The starting design is an antibody Fv set against a mostly helical face of a TrfB-related DNA-binding protein from Massilia, whose sequence here may represent just one domain. All structures and outcomes are computed, so every statement about binding is a prediction from a modeled interface.

Target sequence: MTPAEFQACVPLVPQLSSERVSAARAVLVDDEKQVDVASRYGITRQAVNNSVKVMWETFQTYQAAKQIEADMTEAALPPGWRVATVAAPGELLDRLQTDVAAAAAAAGIEC

Starting design: VH: QVQLQETGGGLVQPGGSMKISCVTSGFESKDYPMSWVRQSPGKGLEWVAEIRNRFFDYTTYYAPSVKGRFTVSRDDSQNMVYLQMNNLRAEDTGIYYCAQVRLILQDMQYWGQGTTVTVSS VL: DIVLTQTPLTLPVSPGQRATISCRASQSLSSELFNLFNWYQQKPGQPPKLLVHAASVLASGVPARFSGSGSGTDFTLTIHPVEPEDFATYYCQQGLGNIFTFGGGTKLEIK

Backbone model:
């Protein structure tokens, strides 16, 4: 689990205290052992594991929902169309958006 | 780059024992449930066993046909999953696949190429 | 135990035709979030490949000529038009509870 993925799931687990969220981060992002994290936060290993499990299940649910949305979105496009997310210099992205808009207009698709 | 590779299959006599292995790479296999699925010409695909990840205390589940005879285990430090098969029967003959399970979707996204187990006199 | 009854066992079709494969579960497979029902394609000498998840969501890269439908106990895979590369064996699979089960398979054959 990346730091960004973890942070995106934090608002989805309002039932976890900030200390429990920090304990889950230490295990899921930093790959620390649960016993070491338990000692650091002064809580039981079971409490660390419960926090990790809640966050891990939330992340799996989030990933499943994202996958379903992505697959359904791709299936609704014309043949040969795909969705991609790219990071590039802004001028290149502006040119790409212009080319995509032209292709969409030619295919009768509203962007 | 996701790879699952099963090894350890071969010929074994009825009543014998065999241990097969699955090595994984290209994903964090320790974070996922892992399953064994077997296939024979007469029976098609049959789920055999699953082992959950460390957050679920490595809990194991078995198909009724193998419960009490088979034991699934894992070694996360080596990215390995094992299936110990005891008291083997002719109906256990088949190709054994390991697969990565997605817990929420309850599907099997990545599969190995399989290893053949033959139980015959 | 949940039993999946898959029909037909063998389905001869010509390329260009419609193929319809049915799978019936002995009890409902709907959860609060997803239908816990999947389809796999298997070609000779290869492992199974995930084709449809959540009953109706095509896996990435699966052509739009494939369609999954159904909920509860009755599920259908449709291929239209059938292409030469679609001749394979198709399996349904359920994931409700802690035990997975597969249907008996449907061999799609050239007529």
């Amino acid at each position: 689990m990346t730091p960004a993925e973890f942070q995106a799931c934090v608002p989805l687990v309002p039932q976890l205290s900030s200390e429990r969220v920090s304990a889950a981060r230490a295990v899921l992002v930093d790959d620390e052992k649960q016993v070491d994290v338990a000692s650091r936060y002064g809580i039981t290993r079971q409490a660390v594991n419960n926090s990790v499990k809640v966050m891990w299940e939330t992340f799996q649910t989030y990933q499943a929902a994202k996958q379903i949305e992505a697959d359904m979105t791709e299936a609704a496009l014309p043949p040969g169309w795909r969705v991609a997310t790219v990071a590039a210099p802004g001028e290149l992205l502006d040119r790409l958006q212009t080319d995509v808009a032209a292709a969409a207009a030619a295919a009768g698709i509203e962007c | 780059q996701v790879q699952l590779q099963e090894t350890g299959g071969g010929l074994v006599q009825p009543g014998g024992s065999m241990k097969i292995s699955c090595v994984t790479s290209g994903f964090e296999s320790k974070d996922y449930p892992m399953s064994w699925v077997r296939q024979s010409p007469g029976k098609g695909l049959e789920w055999v066993a699953e082992i959950r990840n460390r957050f679920f205390d490595y809990t194991t589940y078995y198909a009724p046909s193998v419960k009490g005879r088979f034991t699934v285990s894992r070694d996360d430090s080596q990215n390995m999953v094992y299936l110990q098969m005891n008291n083997l029967r002719a109906e256990d003959t088949g190709i054994y696949y390991c697969a990565q399970v997605r817990l929420i979707l309850q599907d099997m996204q990545y599969w190995g190429q399989g290893t053949t187990v033959t139980v015959s006199s | 135990d949940i039993v999946l009854t898959q029909t037909p066992l063998t389905l001869p079709v010509s390329p260009g035709q419609r193929a319809t494969i049915s799978c019936r579960a002995s009890q409902s497979l709907s959860s609060e979030l997803f239908n816990l029902f999947n389809w796999y394609q298997q070609k000779p000498g290869q492992p199974p490949k995930l084709l449809v998840h959540a009953a109706s969501v095509l896996a990435s890269g699966v052509p739009a000529r494939f369609s999954g439908s159904g909920s509860g106990t009755d599920f259908t895979l449709t291929i239209h038009p059938v292409e030469p590369e679609d001749f394979a064996t198709y399996y349904c699979q359920q994931g409700l509870g802690n035990i997975f089960t597969f249907g008996g398979g449907t061999k799609l054959e050239i007529k």

Heavy-chain residues carry the prefix H:, light-chain residues carry L:, and target residues have no prefix. Numbering runs sequentially along each chain and follows no antibody scheme.

At one end of the site, CDR-H2 places H:F55 against L28, V52 and W56, and H:F56 against K53, W56 and E57. In CDR-H1, H:K30 forms a salt bridge with D31, and H:D31 makes a backbone hydrogen bond to W56. CDR-H3 covers the middle, with H:L103 on W56, H:I104 on Q60, T61 and A64, and H:L105 on A64. At the other end, L:F34, L:H53 and L:V57 gather around I68, while L:H53 also hydrogen-bonds to D71 and L:V57 reaches M72. Each step edits the best design so far, called the parent, and is compared with it.

Step 1 combines H:Y32F, H:L105A and L:V57I. In the parent, H:Y32 grazes Q60, H:L105 rests on A64, and L:V57 lies against I68 and M72. The combination is predicted to be deleterious, and the parent stays. The variant has no reliable pose from which to read contacts. Alanine may leave a gap over A64, or isoleucine may crowd I68, but the effects cannot be separated.

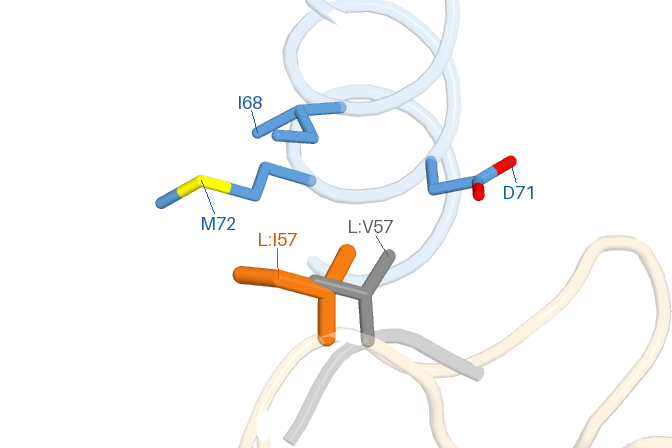
L:V57I near I68, D71 and M72, with the old side chain in gray, the new one in orange and target residues in blue. Dashes in these pictures mark polar contacts in a single prediction; the description keeps to bonds found in a majority of the models.

Step 2 makes H:R54I, H:L103G and H:L105V. The arginine only brushes D31, while the leucines sit on W56 and A64, respectively. This set is also predicted to be deleterious and is dropped. Its placement on the target is uncertain. Shortening both leucines plausibly costs nonpolar contact, and glycine may loosen CDR-H3, though the lost positive charge near D31 could matter too.

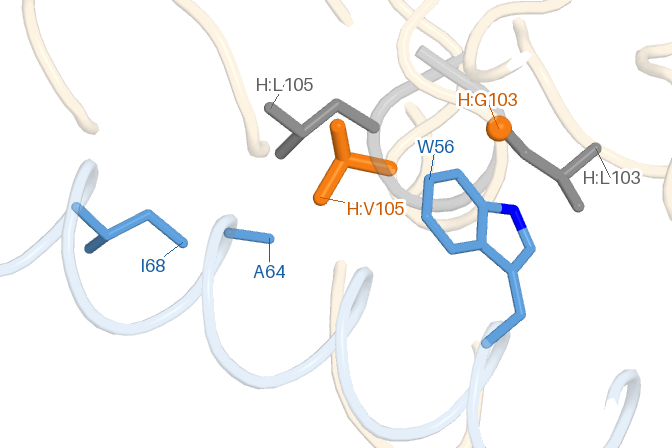
H:L105V and H:L103G, shown with W56, A64 and I68.

Step 3 is the single edit H:I104V, which removes one carbon from the side chain lying on Q60, T61 and A64. It is predicted to be beneficial, and the variant becomes the parent. Valine touches the same residues, so the differences lie elsewhere. H:D31 now packs against W56, H:L105 reaches I68, and the backbone of L:G61 hydrogen-bonds to E74, while H:F56 and H:L103 lose their packing on W56. The smaller side chain may let the Fv settle a little differently along the helix.

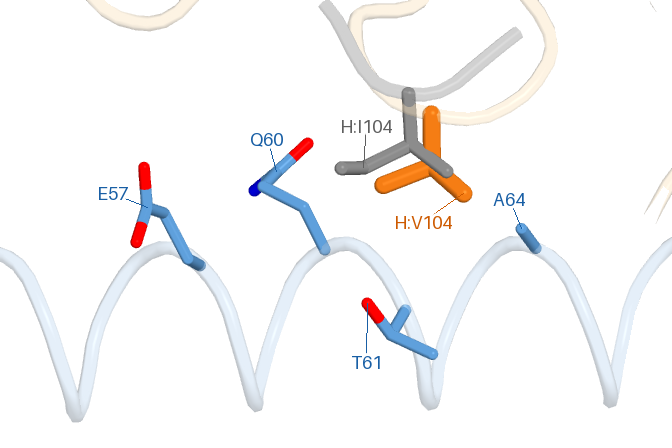
H:I104V beside E57, Q60, T61 and A64.

Step 4 brings together H:K30R, H:N53F and H:F55Y. In the current parent, H:K30 has no stable contact, H:N53 just reaches W56, and H:F55 lies against L28, V52 and W56. Together the edits are predicted to be beneficial, and all three are carried forward. H:R30 skims D31, H:F53 packs on W56, and H:Y55 keeps the contacts of the ring it replaces. In addition, H:F56 regains W56 and H:D57 forms a salt bridge with K53. Surrounding the broad tryptophan ring with aromatic side chains is a reasonable explanation, although this step alone cannot credit any one edit.

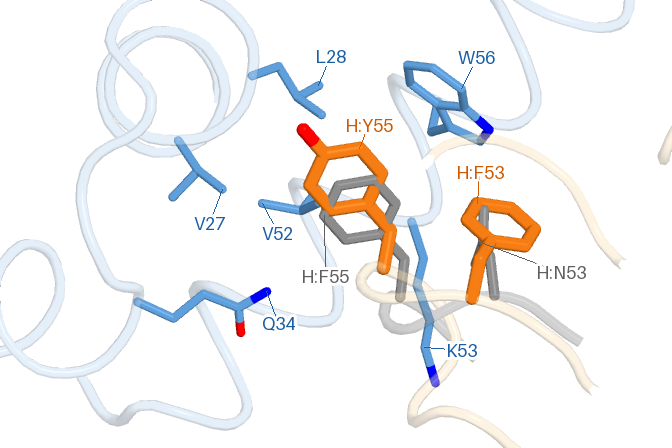
H:F55Y and H:N53F with V27, L28, Q34, V52, K53 and W56.

Step 5 tries H:D57E, H:V104D and L:F34S. H:D57 is paired with K53, H:V104 covers Q60, T61 and A64, and L:F34 leans on A64 and I68. The predicted effect is strongly deleterious, so the parent is kept. The pose shifts: H:E57 hydrogen-bonds to the backbone of Q34 in place of the salt bridge, H:D104 lies against E57, and L:S34 has no lasting contact. H:Y55 leaves V52 for V27 and hydrogen bonds to the backbones of M1 and L28, while H:F56 loses E57 and H:L105 loses A64. An acid is probably costly to bury on a largely uncharged patch beside a glutamate, and serine cannot cover what a phenyl ring did. Any of the edits could contribute.

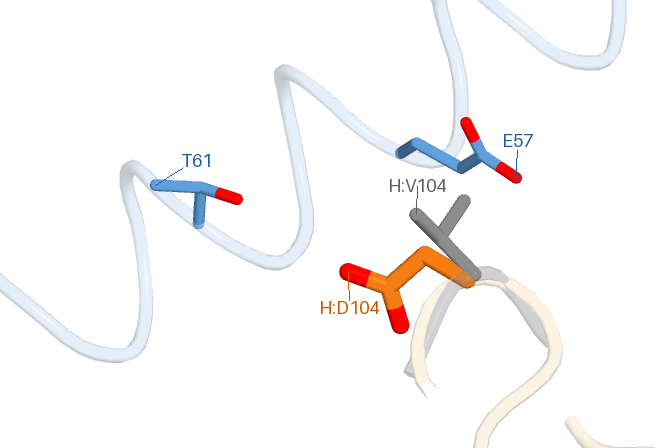
H:V104D near E57 and T61, with the old binder superimposed on the new pose.

Step 6, H:V104I, puts isoleucine back where valine touches Q60, T61 and A64. The edit is predicted to be neutral, and the parent keeps its valine. Isoleucine contacts the same residues. Valine's earlier advantage therefore seems to depend on its surroundings, since with the step 4 edits present either branched, nonpolar side chain serves.

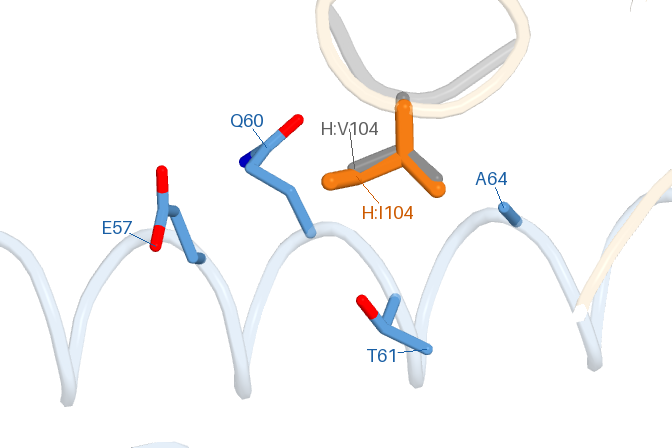
H:V104I alongside E57, Q60, T61 and A64.

Step 7 is H:D31S, at a CDR-H1 residue that packs against W56. This substitution is predicted to be strongly deleterious and is discarded. Serine still touches W56, and the only contact lost is the distant hydrogen bond from L:G61 to E74. The contacts do not explain so large an effect. The aspartate may help shape its loop or orient the Fv, but that is conjecture.

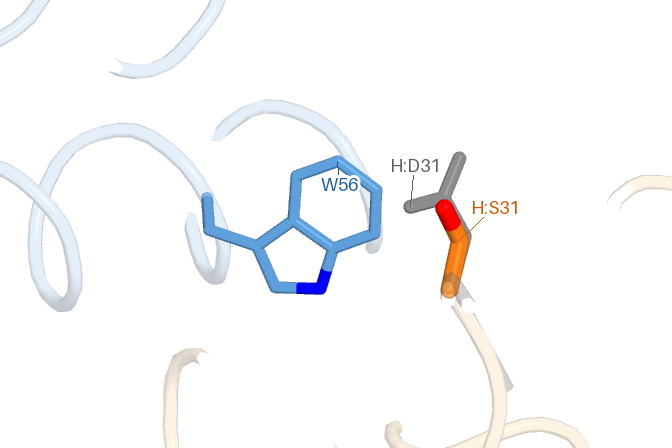
H:D31S next to W56.

Step 8, H:Y55I, exchanges the ring on L28, V52 and W56 for a branched aliphatic group. A strongly deleterious effect is predicted, leaving the parent in place. No dependable pose emerges. Isoleucine is hydrophobic, but it is shorter than tyrosine and lacks a flat face, so it probably cannot span the same patch.

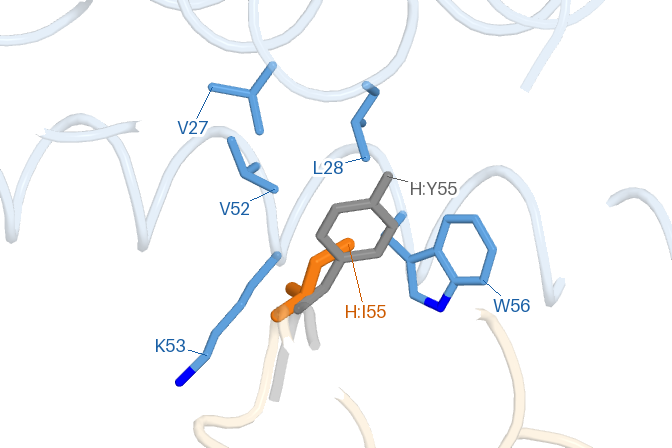
H:Y55I among V27, L28, V52, K53 and W56.

Step 9, H:Y55F, removes only the hydroxyl from that same ring on L28, V52 and W56. The edit is predicted to be deleterious, though less so than isoleucine, and tyrosine stays. Phenylalanine retains the ring's contacts, but H:F56 comes off W56 and the salt bridge between H:D57 and K53 disappears. Both had appeared in step 4, which suggests that tyrosine contributed to that gain. Its hydroxyl has no evident hydrogen-bond partner on the target, so it may act by positioning CDR-H2.

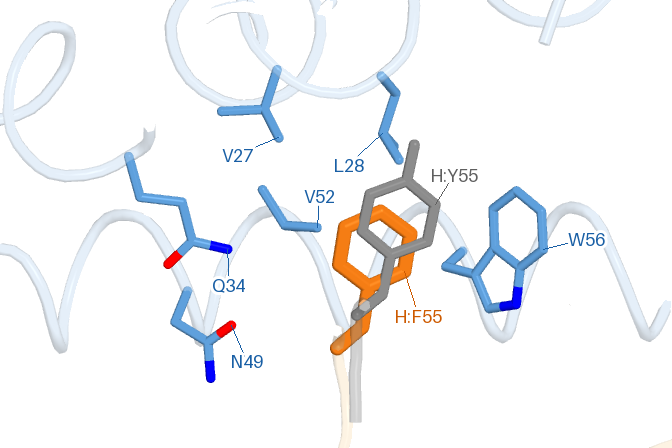
H:Y55F with V27, L28, Q34, N49, V52 and W56.

Step 10 combines H:R30K, H:R54G and H:L103V. H:R30 is at the edge of D31, H:R54 now forms a salt bridge with that aspartate, and H:L103 lightly touches W56, E57 and Q60. The trio is predicted to be strongly deleterious, and none of it is kept. The pose cannot be trusted. Glycine removes the side chain that paired with D31 and may make CDR-H2 more flexible, which makes it a likely cause, but it is not tested alone.

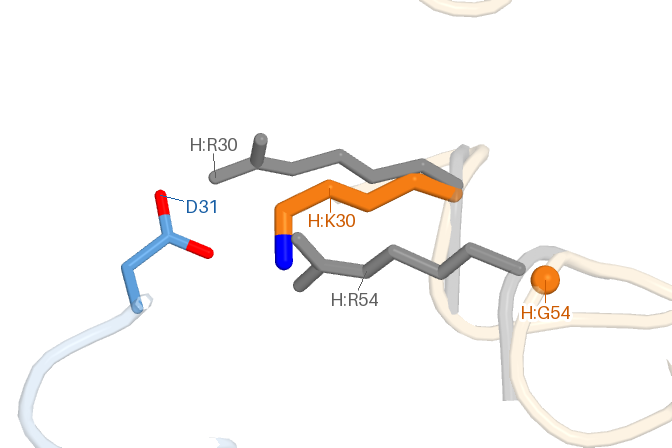
H:R30K and H:R54G near D31, with the variant superimposed on the earlier design's pose.

Step 11 is H:Y55L, another replacement for the tyrosine against L28, V52 and W56. Leucine is predicted to be strongly deleterious, and the parent is unchanged. Again there is no credible pose. Leucine and isoleucine branch at different atoms yet fare alike, so the missing aromatic ring is a likelier reason than the branching.

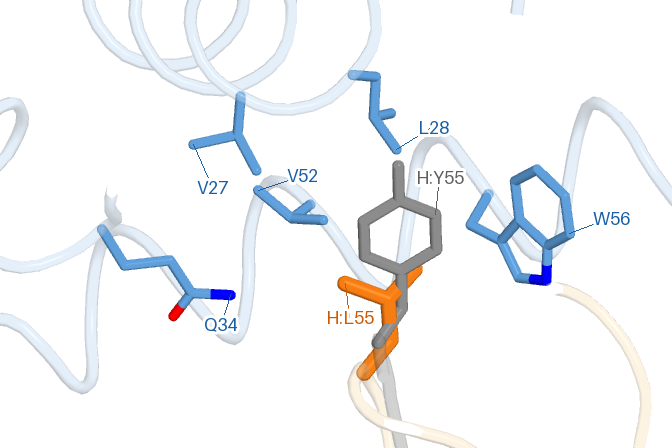
H:Y55L, shown with V27, L28, Q34, V52 and W56.

Step 12, H:L103K, places a positive charge where leucine makes glancing contact with W56, E57 and Q60. It is predicted to be strongly deleterious and is set aside. Although lysine might seem a natural partner for E57, the model finds no convincing pose. The leucine's sparse contacts do not account for this. Perhaps it supports CDR-H3, or occupies a space too sheltered for a charge.

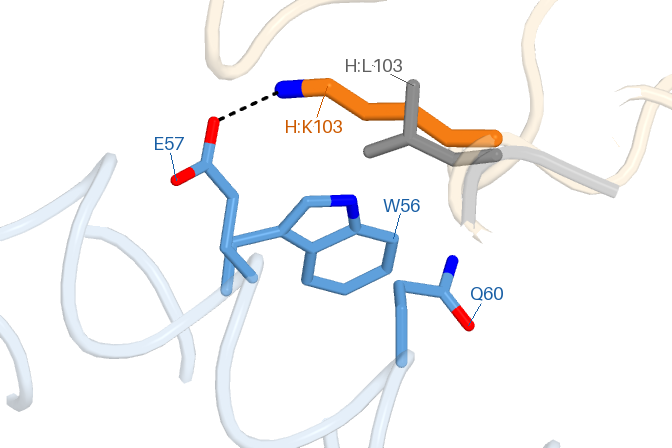
H:L103K near W56, E57 and Q60.

Step 13 makes H:F53N, H:R102M and H:L105N. H:F53 sits on W56, H:R102 scarcely reaches Q67, and H:L105 rests on A64. These edits are predicted to be strongly deleterious as a group, so the parent carries on. The variant cannot be placed with confidence. Two nonpolar contact residues become small amides, which plausibly weakens packing. However, earlier designs had a pose with H:N53, so that reversal by itself may not explain the result.

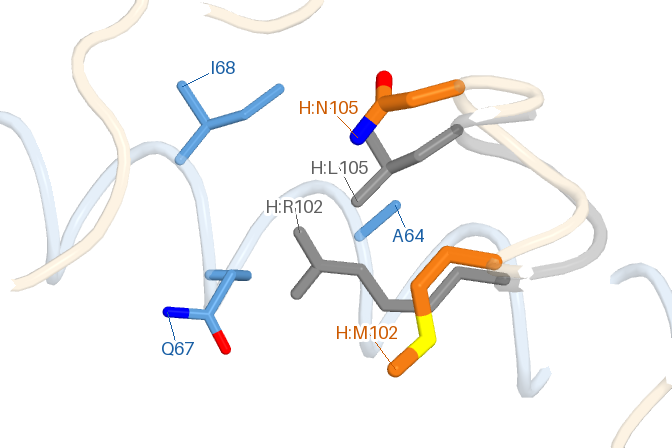
H:L105N and H:R102M with A64, Q67 and I68, the variant overlaid on the earlier design's pose.

Step 14 joins H:D31A, H:Y55F and H:D57F. H:D31 touches W56, H:Y55 covers L28, V52 and W56, and H:D57 pairs with K53. The outcome is predicted to be strongly deleterious, and the variant is dropped. Its pose is unresolved. H:Y55F was already unfavorable alone, as was a different replacement of H:D31, and phenylalanine cannot form a salt bridge with K53. Several costs may be adding up.

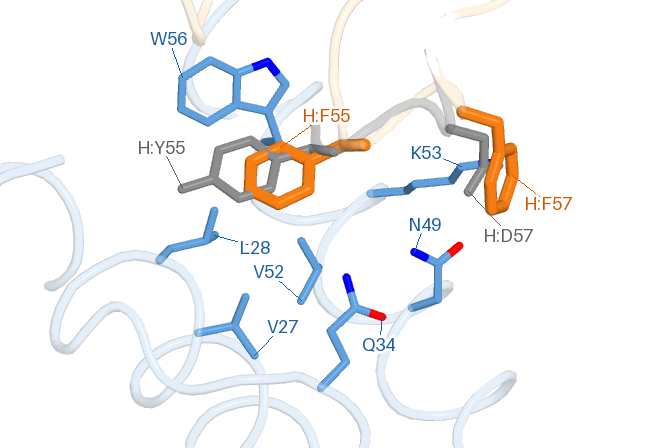
H:Y55F and H:D57F amid V27, L28, Q34, N49, V52, K53 and W56.

Step 15 is L:L96Y, at a CDR-L3 position with no consistent target contact. This edit is predicted to be beneficial, and it is kept. The tyrosine does not engage the target either, but L:F34 in CDR-L1 gains packing on T61 and A65. The effect is probably indirect, with the larger ring perhaps nudging or supporting the neighboring loop.

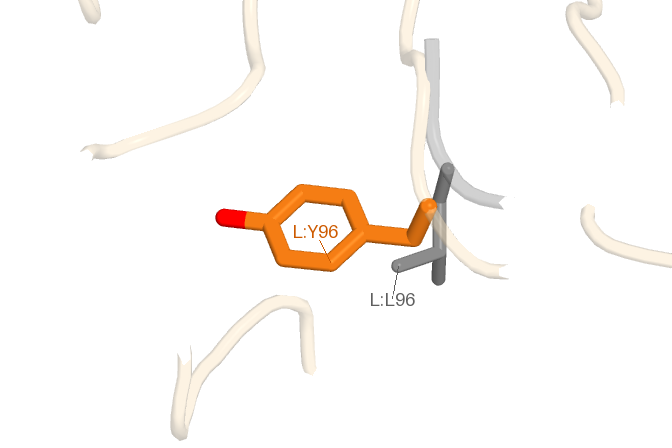
L:L96Y, with no target residue close enough to be drawn.

The best design overall is the one from step 15, which carries H:K30R, H:N53F, H:F55Y, H:I104V and L:L96Y. It is predicted to bind far better than the start, and its modeled interface is moderately confident.

Final design: VH: QVQLQETGGGLVQPGGSMKISCVTSGFESRDYPMSWVRQSPGKGLEWVAEIRFRYFDYTTYYAPSVKGRFTVSRDDSQNMVYLQMNNLRAEDTGIYYCAQVRLVLQDMQYWGQGTTVTVSS VL: DIVLTQTPLTLPVSPGQRATISCRASQSLSSELFNLFNWYQQKPGQPPKLLVHAASVLASGVPARFSGSGSGTDFTLTIHPVEPEDFATYYCQQGYGNIFTFGGGTKLEIK

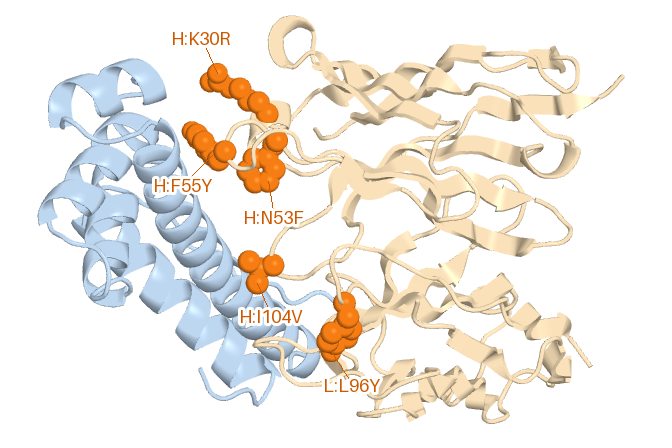
The whole final complex, with the target in pale blue, the binder in pale orange and the side chains that differ from the start as orange spheres.

Against this target, the predictions favor aromatic packing around W56, supplied by H:F53, H:Y55 and H:F56. The clearest preference is at H:55, which also covers L28 and V52: tyrosine leads, phenylalanine follows, and leucine and isoleucine fall far behind. Complementary charges flank this cluster, with H:R54 paired to D31 and H:D57 to K53, although neither is edited in isolation.

Farther along the helix, the favored designs put valine or isoleucine at H:104 over Q60, T61 and A64. They keep nonpolar side chains at H:L105, L:F34 and L:V57 to cover the stretch from A64 to M72. Hydrogen bonds complete that end, from L:H53 to D71 and from L:S60 and the L:G61 backbone to E74.

The predictions argue against serine at H:31 and lysine at H:103 and, on the weaker evidence of combined edits, against shrinking the nonpolar contact residues or making them polar. They also favor tyrosine at L:96, so side chains that make little or no contact with the target deserve attention as well.